An antibody Fv against human FDXACB1

The binder covers a patch of human ferredoxin-fold anticodon-binding domain-containing protein 1 (FDXACB1) made of a loop carrying neighbouring lysines, the helix that follows it, and nearby strands. All structures and binding outcomes here are computed predictions, not assay results.

Target sequence: LYPPCYVHDVSFWIDQKKGFDELEFHTVARAVSQDTIISIQFLSRFQHPKTQQVSLCYRLTYQTCDKALTQQQVASMQSQFRKEIQQHLYVIPR

Starting design: VH: QVQLVQSGAEVKKPGATVKISCKVSGYTFDDYYMHWVQQAPGKGLEWMGRVDPEDGETKYDPKFQGRVTITADTSTDTAYMELSSLRSEDTAVYYCARDYYPTISYWRYFDYWGQGTLVTVSS VL: DIVMTQSPDSLAVSLGERATINCKSSQSVLESPDNKNYLAWYQQKPGQPPKLLIYYASTRESGVPDRFSGSGSGTDFTLTISSLQAEDVAVYYCQQYAGHPTFGQGTKLEQL

Predicted structure:
């Protein structure tokens, strides 16, 4: 069948004071992947019972219309994405 | 027993600058954004901007960008709003307001407000 | 910017009667991370700051009487005062926080 589809989840602790800017999250995803991320799905919210910290988990689906997208390219985009959200959204990746 | 206490009313001429203070007590100042809201006669409530007292990061409504400066001094638990190049349409009551809930959202509602500061701009 | 439009601009209601105030947003304020409507209601009496009544469209703030209720979802919201009291005479504002905060123009509630 056609181009492989790669799925990576990202979870992170939010800065409760700063809050979570979901629009900026999408903007960073678009910029890092150059629109290779075709789906961003919210999966879950978890509040740690002891610390009251909140984490969010999203599922990212990577796919293009051509066959050039590789697992290594996707892993690189995912790694960069994790760095960028930490810097721009004040989150702490899990 | 959260309190936000603002400085007193001001009368200014067009072109002047006003700086309003908002001193907080009853909570940890660094942990919450401080917002400023303008209420002009006939225009209702308009958000001006906010500051994170912890690191000084600000965001401003484009309507006020370039004329407003919002700051925080964590040593005195006091936020400030400075509005320059005053015009007659800046005659308004100015409120400081704290956000608190929900902790997940980026933008929030305001659970505590200062008493308001009337600024009158007249020639 | 998300534009908030309230209706009516003013209304007069007899003591003990129901008052209904509507608020419409120019785009949905239902947010996916927590599946909540980011909509608040405030009451403002003359010479006083706004007072938070309701957040998340329908959750009453602590100390707000049961006669105040909020409803609606997405773009259409309603504040209802089930039995008007004299102290409820005020201006009421809706506010969204799905984007940078914006307020409705206000609804003046008067005693008939």
């Amino acid at each position: 069948l056609y181009p492989p589809c790669y799925v990576h989840d990202v979870s992170f602790w939010i800065d409760q004071k700063k809050g979570f800017d979901e629009l900026e999250f999408h903007t960073v995803a678009r910029a890092v992947s150059q629109d290779t991320i075709i789906s961003i799905q919210f999966l879950s919210r978890f509040q740690h019972p002891k610390t009251q910290q909140v984490s969010l988990c999203y599922r990212l689906t990577y796919q293009t219309c051509d066959k050039a997208l590789t697992q290594q390219q996707v892993a690189s985009m995912q790694s960069q994405f994790r760095k960028e959200i930490q810097q721009h959204l004040y989150v702490i990746p899990r | 027993q959260v309190q936000l206490v603002q400085s007193g009313a001001e009368v200014k001429k067009p072109g002047a600058t006003v700086k309003i203070s908002c001193k907080v007590s009853g909570y940890t100042f660094d942990d919450y954004y401080m917002h400023w809201v303008q209420q002009a006669p006939g225009k209702g409530l308009e958000w001006m901007g906010r500051v994170d007292p912890e690191d000084g990061e600000t965001k401003y409504d484009p309507k006020f960008q370039g004329r407003v400066t919002i700051t925080a001094d964590t040593s005195t638990d006091t936020a400030y709003m400075e509005l320059s190049s005053l015009r007659s349409e800046d005659t308004a009551v100015y409120y400081c307001a704290r956000d608190y809930y929900p902790t997940i959202s980026y933008w929030r509602y305001f659970d505590y407000w200062g008493q308001g500061t009337l600024v009158t701009v007249s020639s | 910017d998300i534009v908030m439009t309230q209706s009516p601009d003013s209304l007069a209601v007899s003591l003990g009667e129901r008052a209904t105030i509507n608020c419409k947003s120019s785009q949905s304020v239902l947010e996916s991370p927590d599946n909540k409507n980011y909509l608040a209601w405030y009451q403002q009496k003359p010479g006083q700051p706004p007072k938070l009544l309701i957040y998340y469209a329908s959750t009453r703030e602590s100390g707000v009487p049961d006669r105040f209720s909020g409803s609606g979802s997405g773009t259409d919201f309603t504040l209802t005062i089930s039995s008007l009291q004299a102290e409820d005479v005020a201006v009421y504002y809706c506010q969204q926080y799905a984007g940078h905060p914006t307020f409705g123009q206000g609804t003046k509630l008067e005693q008939l």

Binder residues carry the label VH or VL, and unlabelled residues belong to the target. Numbering is sequential along each chain and follows no antibody scheme. Initially, acidic residues in VH CDR2 pair with Lys17 and Lys18, VH CDR3 lies along the loop around Phe20, and VL CDR1 meets Glu22. Each round edits the current lead, beginning with the starting design.

1. VH T103N alters CDR3. Of the current lead and this variant, the better predicted binder is the lead. VH Thr103 only grazes Ile14 and Gln16, and the asparagine variant cannot be placed reliably on the target, so contacts do not explain the loss.

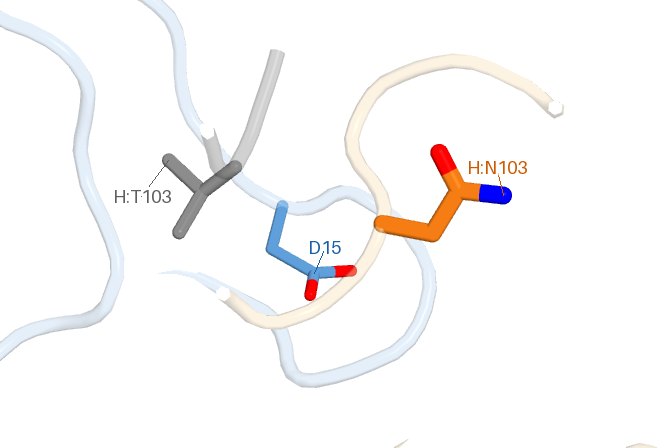
VH T103N near Asp15, with the old binder laid onto the new pose, the old side chain gray, the new one orange and target residues blue. Only one of the repeated predictions is pictured each time, with dashes for its possible hydrogen bonds; the text counts only contacts that most of the models share.

2. With VH T103Y, modelling suggests that the binder loses affinity, and the lead stands. A large aromatic ring replaces the lightly touching threonine. Bulk may be unwelcome here, but the variant's pose is too uncertain to tell.

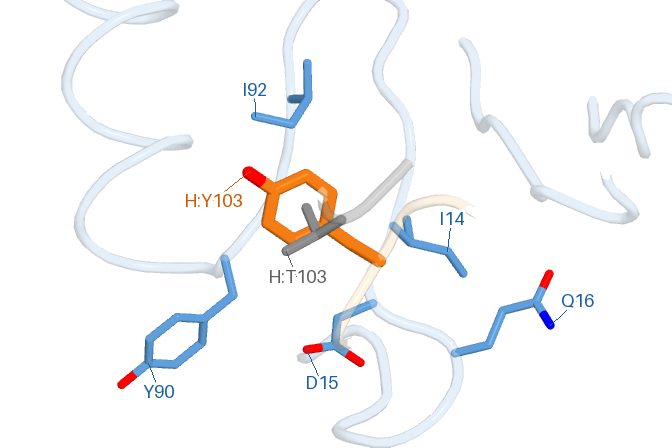
VH T103Y near Ile14, Gln16 and Tyr90, with the old binder overlaid on the new pose.

3. Our model suggests that VH T103D enhances recognition of the target, and this variant becomes the current lead. Where threonine brushed Ile14 and Gln16, aspartate forms a salt bridge with Arg45 on a strand. A short, negative side chain plausibly suits this basic neighbourhood.

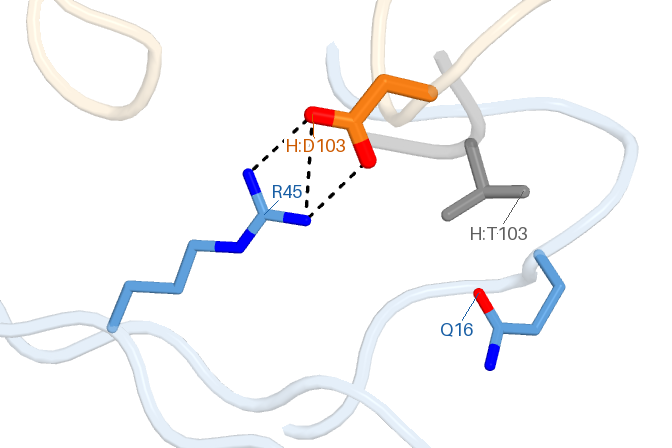
VH T103D beside Gln16 and Arg45.

4. For VL A98D, in CDR3, predicted binding is weaker than that of the current lead, so alanine stays. Alanine lightly touches Asp21 and Leu23, whereas aspartate grazes only Leu23. Elsewhere, VH Tyr106 leaves Tyr90, and backbone hydrogen bonds from VH Arg108 to Lys18 and from VL Ser32 to Glu22 disappear. An added negative charge probably sits poorly near Asp21 and Glu22.

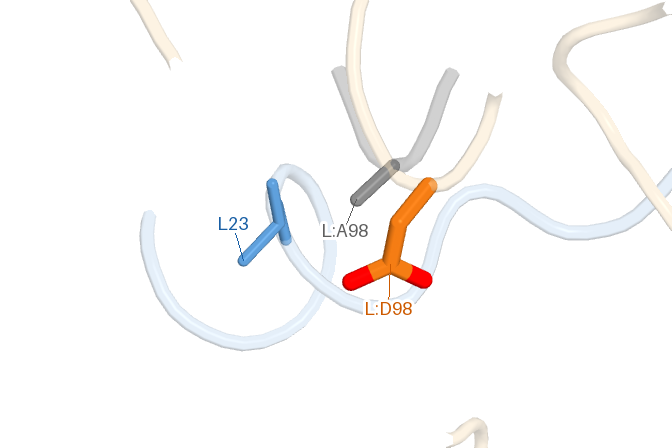
VL A98D beside Leu23.

5. Between the current lead and the VH D103V variant, the lead is by far the better predicted binder. Valine cannot form aspartate's salt bridge with Arg45, and no dependable pose emerges. Together with the threonine, asparagine and tyrosine results, this suggests a preference for negative charge here.

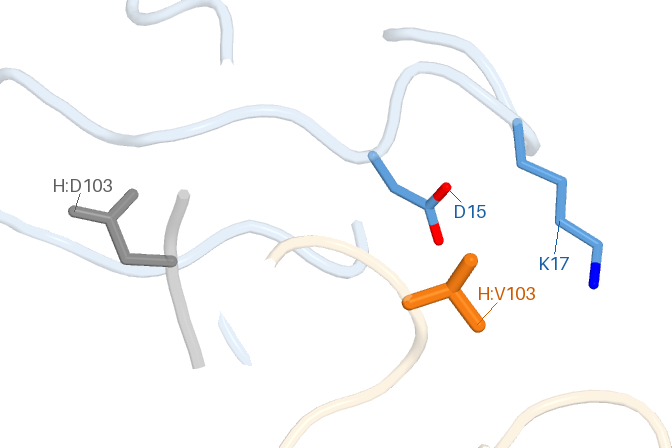
VH D103V near Asp15 and Lys17, with the old binder overlaid on the new pose.

6. Upon VH Y106W, in CDR3, modelled affinity falls sharply, and tyrosine is kept. Its ring rests against Gly19, Phe20, Asp21 and Tyr90. The larger indole may not fit this seat, although the variant's uncertain placement leaves that an inference.

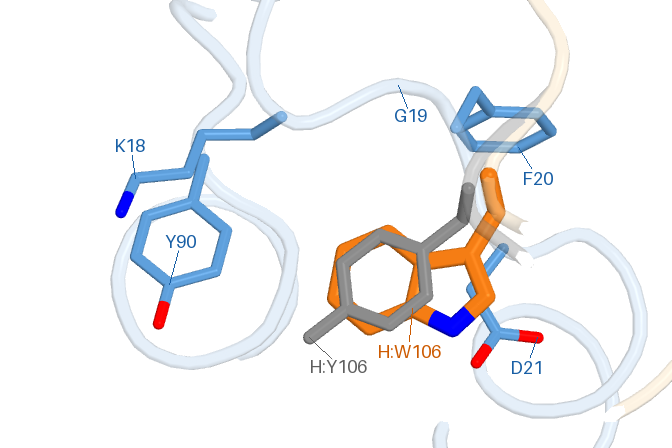
VH Y106W among Lys18, Gly19, Phe20, Asp21 and Tyr90.

7. Our model suggests that VH I104E/VL A98W leaves recognition about unchanged, and neither edit is carried forward. VH Ile104 packs against Ile14 and Arg45 and shares a main-chain hydrogen bond with Phe20. Glutamate keeps that bond, contacts Ile14 and Val54, and pairs with Arg45, while VH Asp103 loses its own bridge. VL Trp98 lies against Glu22 and Leu23, making fuller contact than alanine. Arg45 seems merely to change partners, but the effects of the two edits cannot be separated.

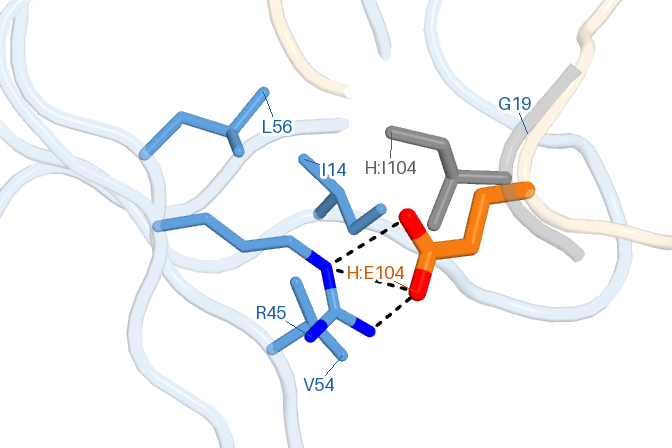
VH I104E among Ile14, Arg45, Val54 and Leu56.

8. For VH E57W/R108Y, computed binding is far weaker than that of the current lead, and both edits are dropped. VH Glu57 in CDR2 forms a salt bridge with Lys18, and both touches and hydrogen-bonds to Tyr90. VH Arg108 in CDR3 bonds to the backbone of Lys17 and Lys18. Aromatic rings probably cannot reproduce this polar network, but the variant has no trustworthy pose, and either edit could be responsible.

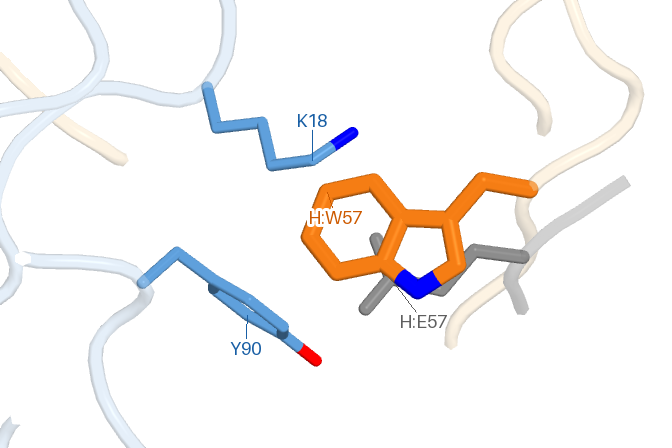
VH E57W beside Lys18 and Tyr90.

9. Of the current lead and the VL S32H/A98Y variant, the variant is by far the better predicted binder, and it takes the lead. In CDR1, histidine preserves serine's hydrogen bonds to Glu22 and its contact with Phe42, and adds packing against Glu22. Where alanine hardly reached the target, tyrosine covers Glu22 and Leu23 and hydrogen-bonds to Glu22. Rings bearing polar groups appear to suit this partly charged, partly hydrophobic helix, though the credit belongs to the pair.

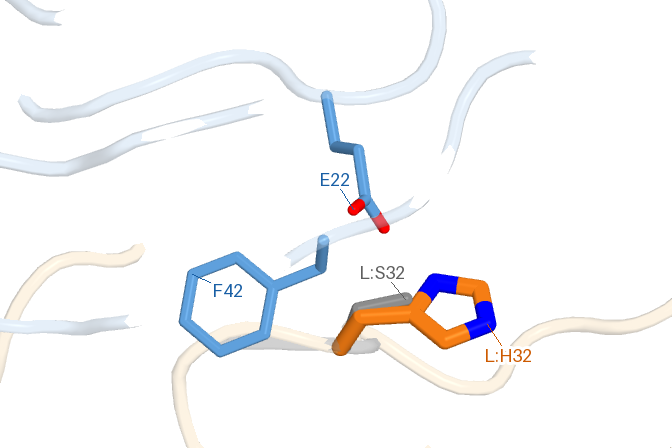
VL S32H beside Glu22 and Phe42.

10. Modelling suggests that VL E31R, in CDR1, costs the binder affinity, so the lead is unchanged. The glutamate lies against Glu22 despite their like charges. Arginine removes that repulsion and hydrogen-bonds to the Phe20 backbone, while VH Ile104 gains contact with Arg45 and Leu56. The lost packing on Glu22 may outweigh these gains, but the contacts give no clear explanation.

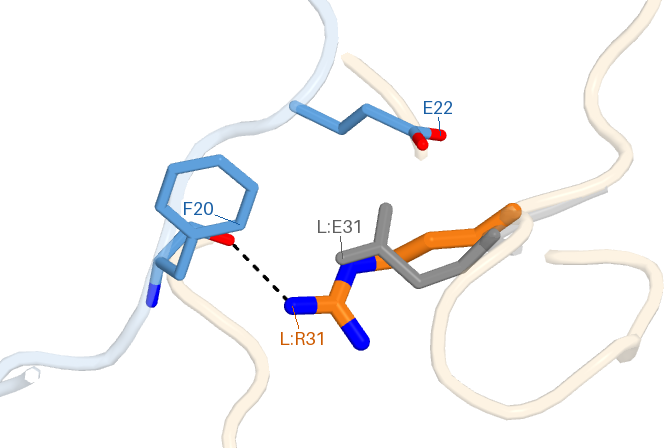
VL E31R beside Phe20 and Glu22.

11. Our model suggests that VL E31Y improves recognition, and the edit joins the current lead. Like arginine, tyrosine removes the like-charge pairing and bonds to the Phe20 backbone, but it also packs against Phe20 and Glu22. VH Ile104 gains contact with Arg45 as well. The comparison points to ring packing, more than charge relief alone, as the likely benefit.

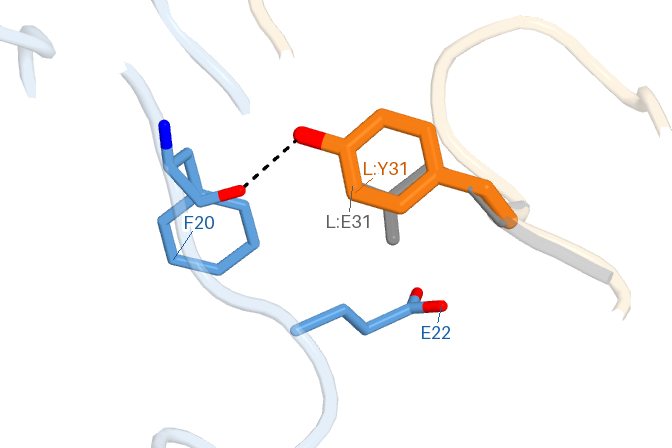
VL E31Y beside Phe20 and Glu22.

12. With VH D55N, in CDR2, binding is expected to be weaker than that of the current lead, and aspartate is retained. Its salt bridge to Lys18 dwindles to a glancing contact. The VH Asp52 bridge to Lys18, the VH Glu57 hydrogen bond to Tyr90 and the VH Tyr101 contact with Lys17 also go, although VL Ile2 now meets Leu23. Since asparagine is nearly the same size, the missing charge is the probable cause.

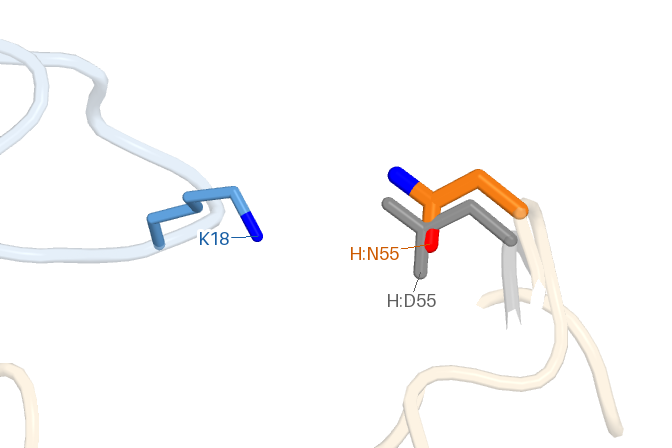
VH D55N beside Lys18.

13. Between the current lead and VH Y33D/VL P33G, both in CDR1 loops, the prediction strongly favors the lead, which stays. VH Tyr33 skims Lys17 and Lys18, and aspartate only skims Lys17, forming no salt bridge. VL Pro33 rests on Phe42 and Leu56, and glycine trades this for a backbone hydrogen bond to Glu22. Despite some new contacts elsewhere, VL Tyr31 loses its packing on Phe20, and VL His32 its packing on Glu22. Glycine may loosen a loop that proline holds in shape, but neither edit is tested alone.

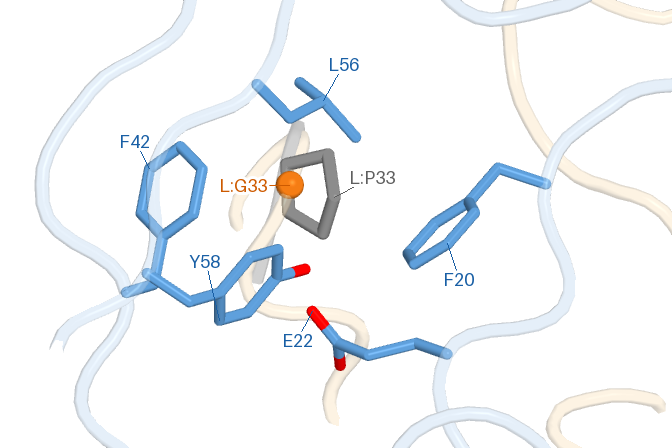
VL P33G among Phe20, Glu22, Phe42, Leu56 and Tyr58.

14. Upon VH I104S, modelling suggests that the binder roughly retains its affinity, and the lead keeps isoleucine. Serine gives up packing against Ile14, Arg45 and Leu56 but preserves the main-chain hydrogen bond with Phe20. The VH Asp103 bridge to Arg45 and the VH Tyr101 contact with Lys17 are lost, while VH Tyr33 bonds to the Lys17 backbone and VL Ile2 meets Leu23. These gains may compensate, or the backbone may matter more here than the side chain.

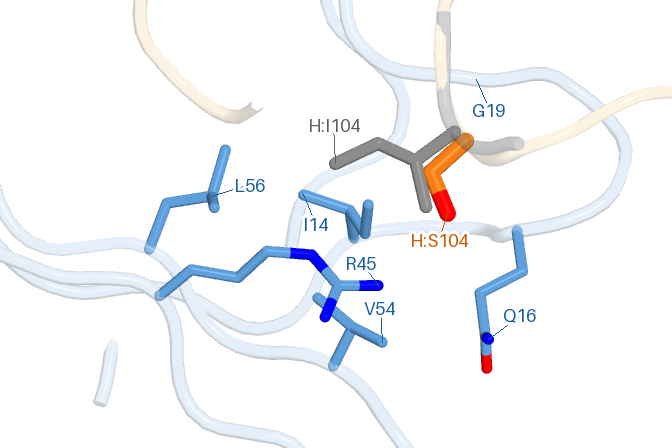
VH I104S among Ile14, Arg45, Val54 and Leu56.

The best design overall carries VH T103D and VL E31Y/S32H/A98Y. It is predicted to bind far better than the starting design, with a confidently modelled interface.

Final design: VH: QVQLVQSGAEVKKPGATVKISCKVSGYTFDDYYMHWVQQAPGKGLEWMGRVDPEDGETKYDPKFQGRVTITADTSTDTAYMELSSLRSEDTAVYYCARDYYPDISYWRYFDYWGQGTLVTVSS VL: DIVMTQSPDSLAVSLGERATINCKSSQSVLYHPDNKNYLAWYQQKPGQPPKLLIYYASTRESGVPDRFSGSGSGTDFTLTISSLQAEDVAVYYCQQYYGHPTFGQGTKLEQL

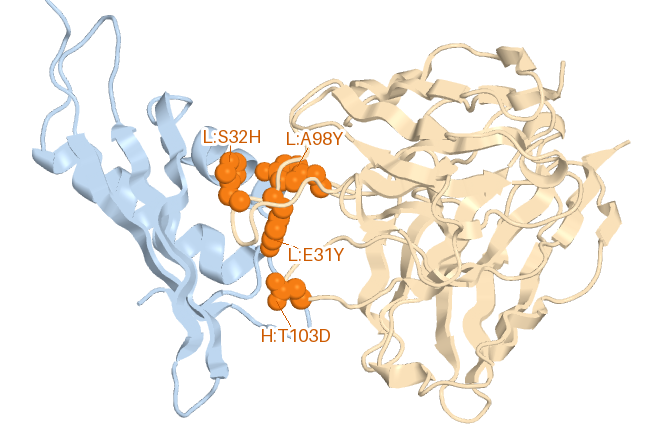
The whole final complex, with the target pale blue, the binder pale orange and side chains that differ from the start as orange spheres.

Against this target, the predictions favor an acidic cluster facing Lys17 and Lys18, supplied by VH Asp52, VH Glu54, VH Asp55 and VH Glu57. They also favor aspartate at VH 103 near Arg45, although its salt bridge is absent from some comparable variants. VH CDR3 follows the target loop, with tyrosine preferred at VH 106, VH Arg108 bonding to the Lys17 backbone, and VH 104 tolerating different side chains while its main chain holds Phe20.

Around Phe20, Glu22 and Leu23, the predictions favor rings that both pack and hydrogen-bond: tyrosine at VL 31, and histidine at VL 32 together with tyrosine at VL 98. Beside them, VL Pro33 covers Phe42 and Leu56. The changes to avoid are neutralizing VH 55 or VH 103, enlarging VH 106 to tryptophan, and placing aspartate at VL 98 or arginine at VL 31, along with the paired edits VH E57W/R108Y and VH Y33D/VL P33G.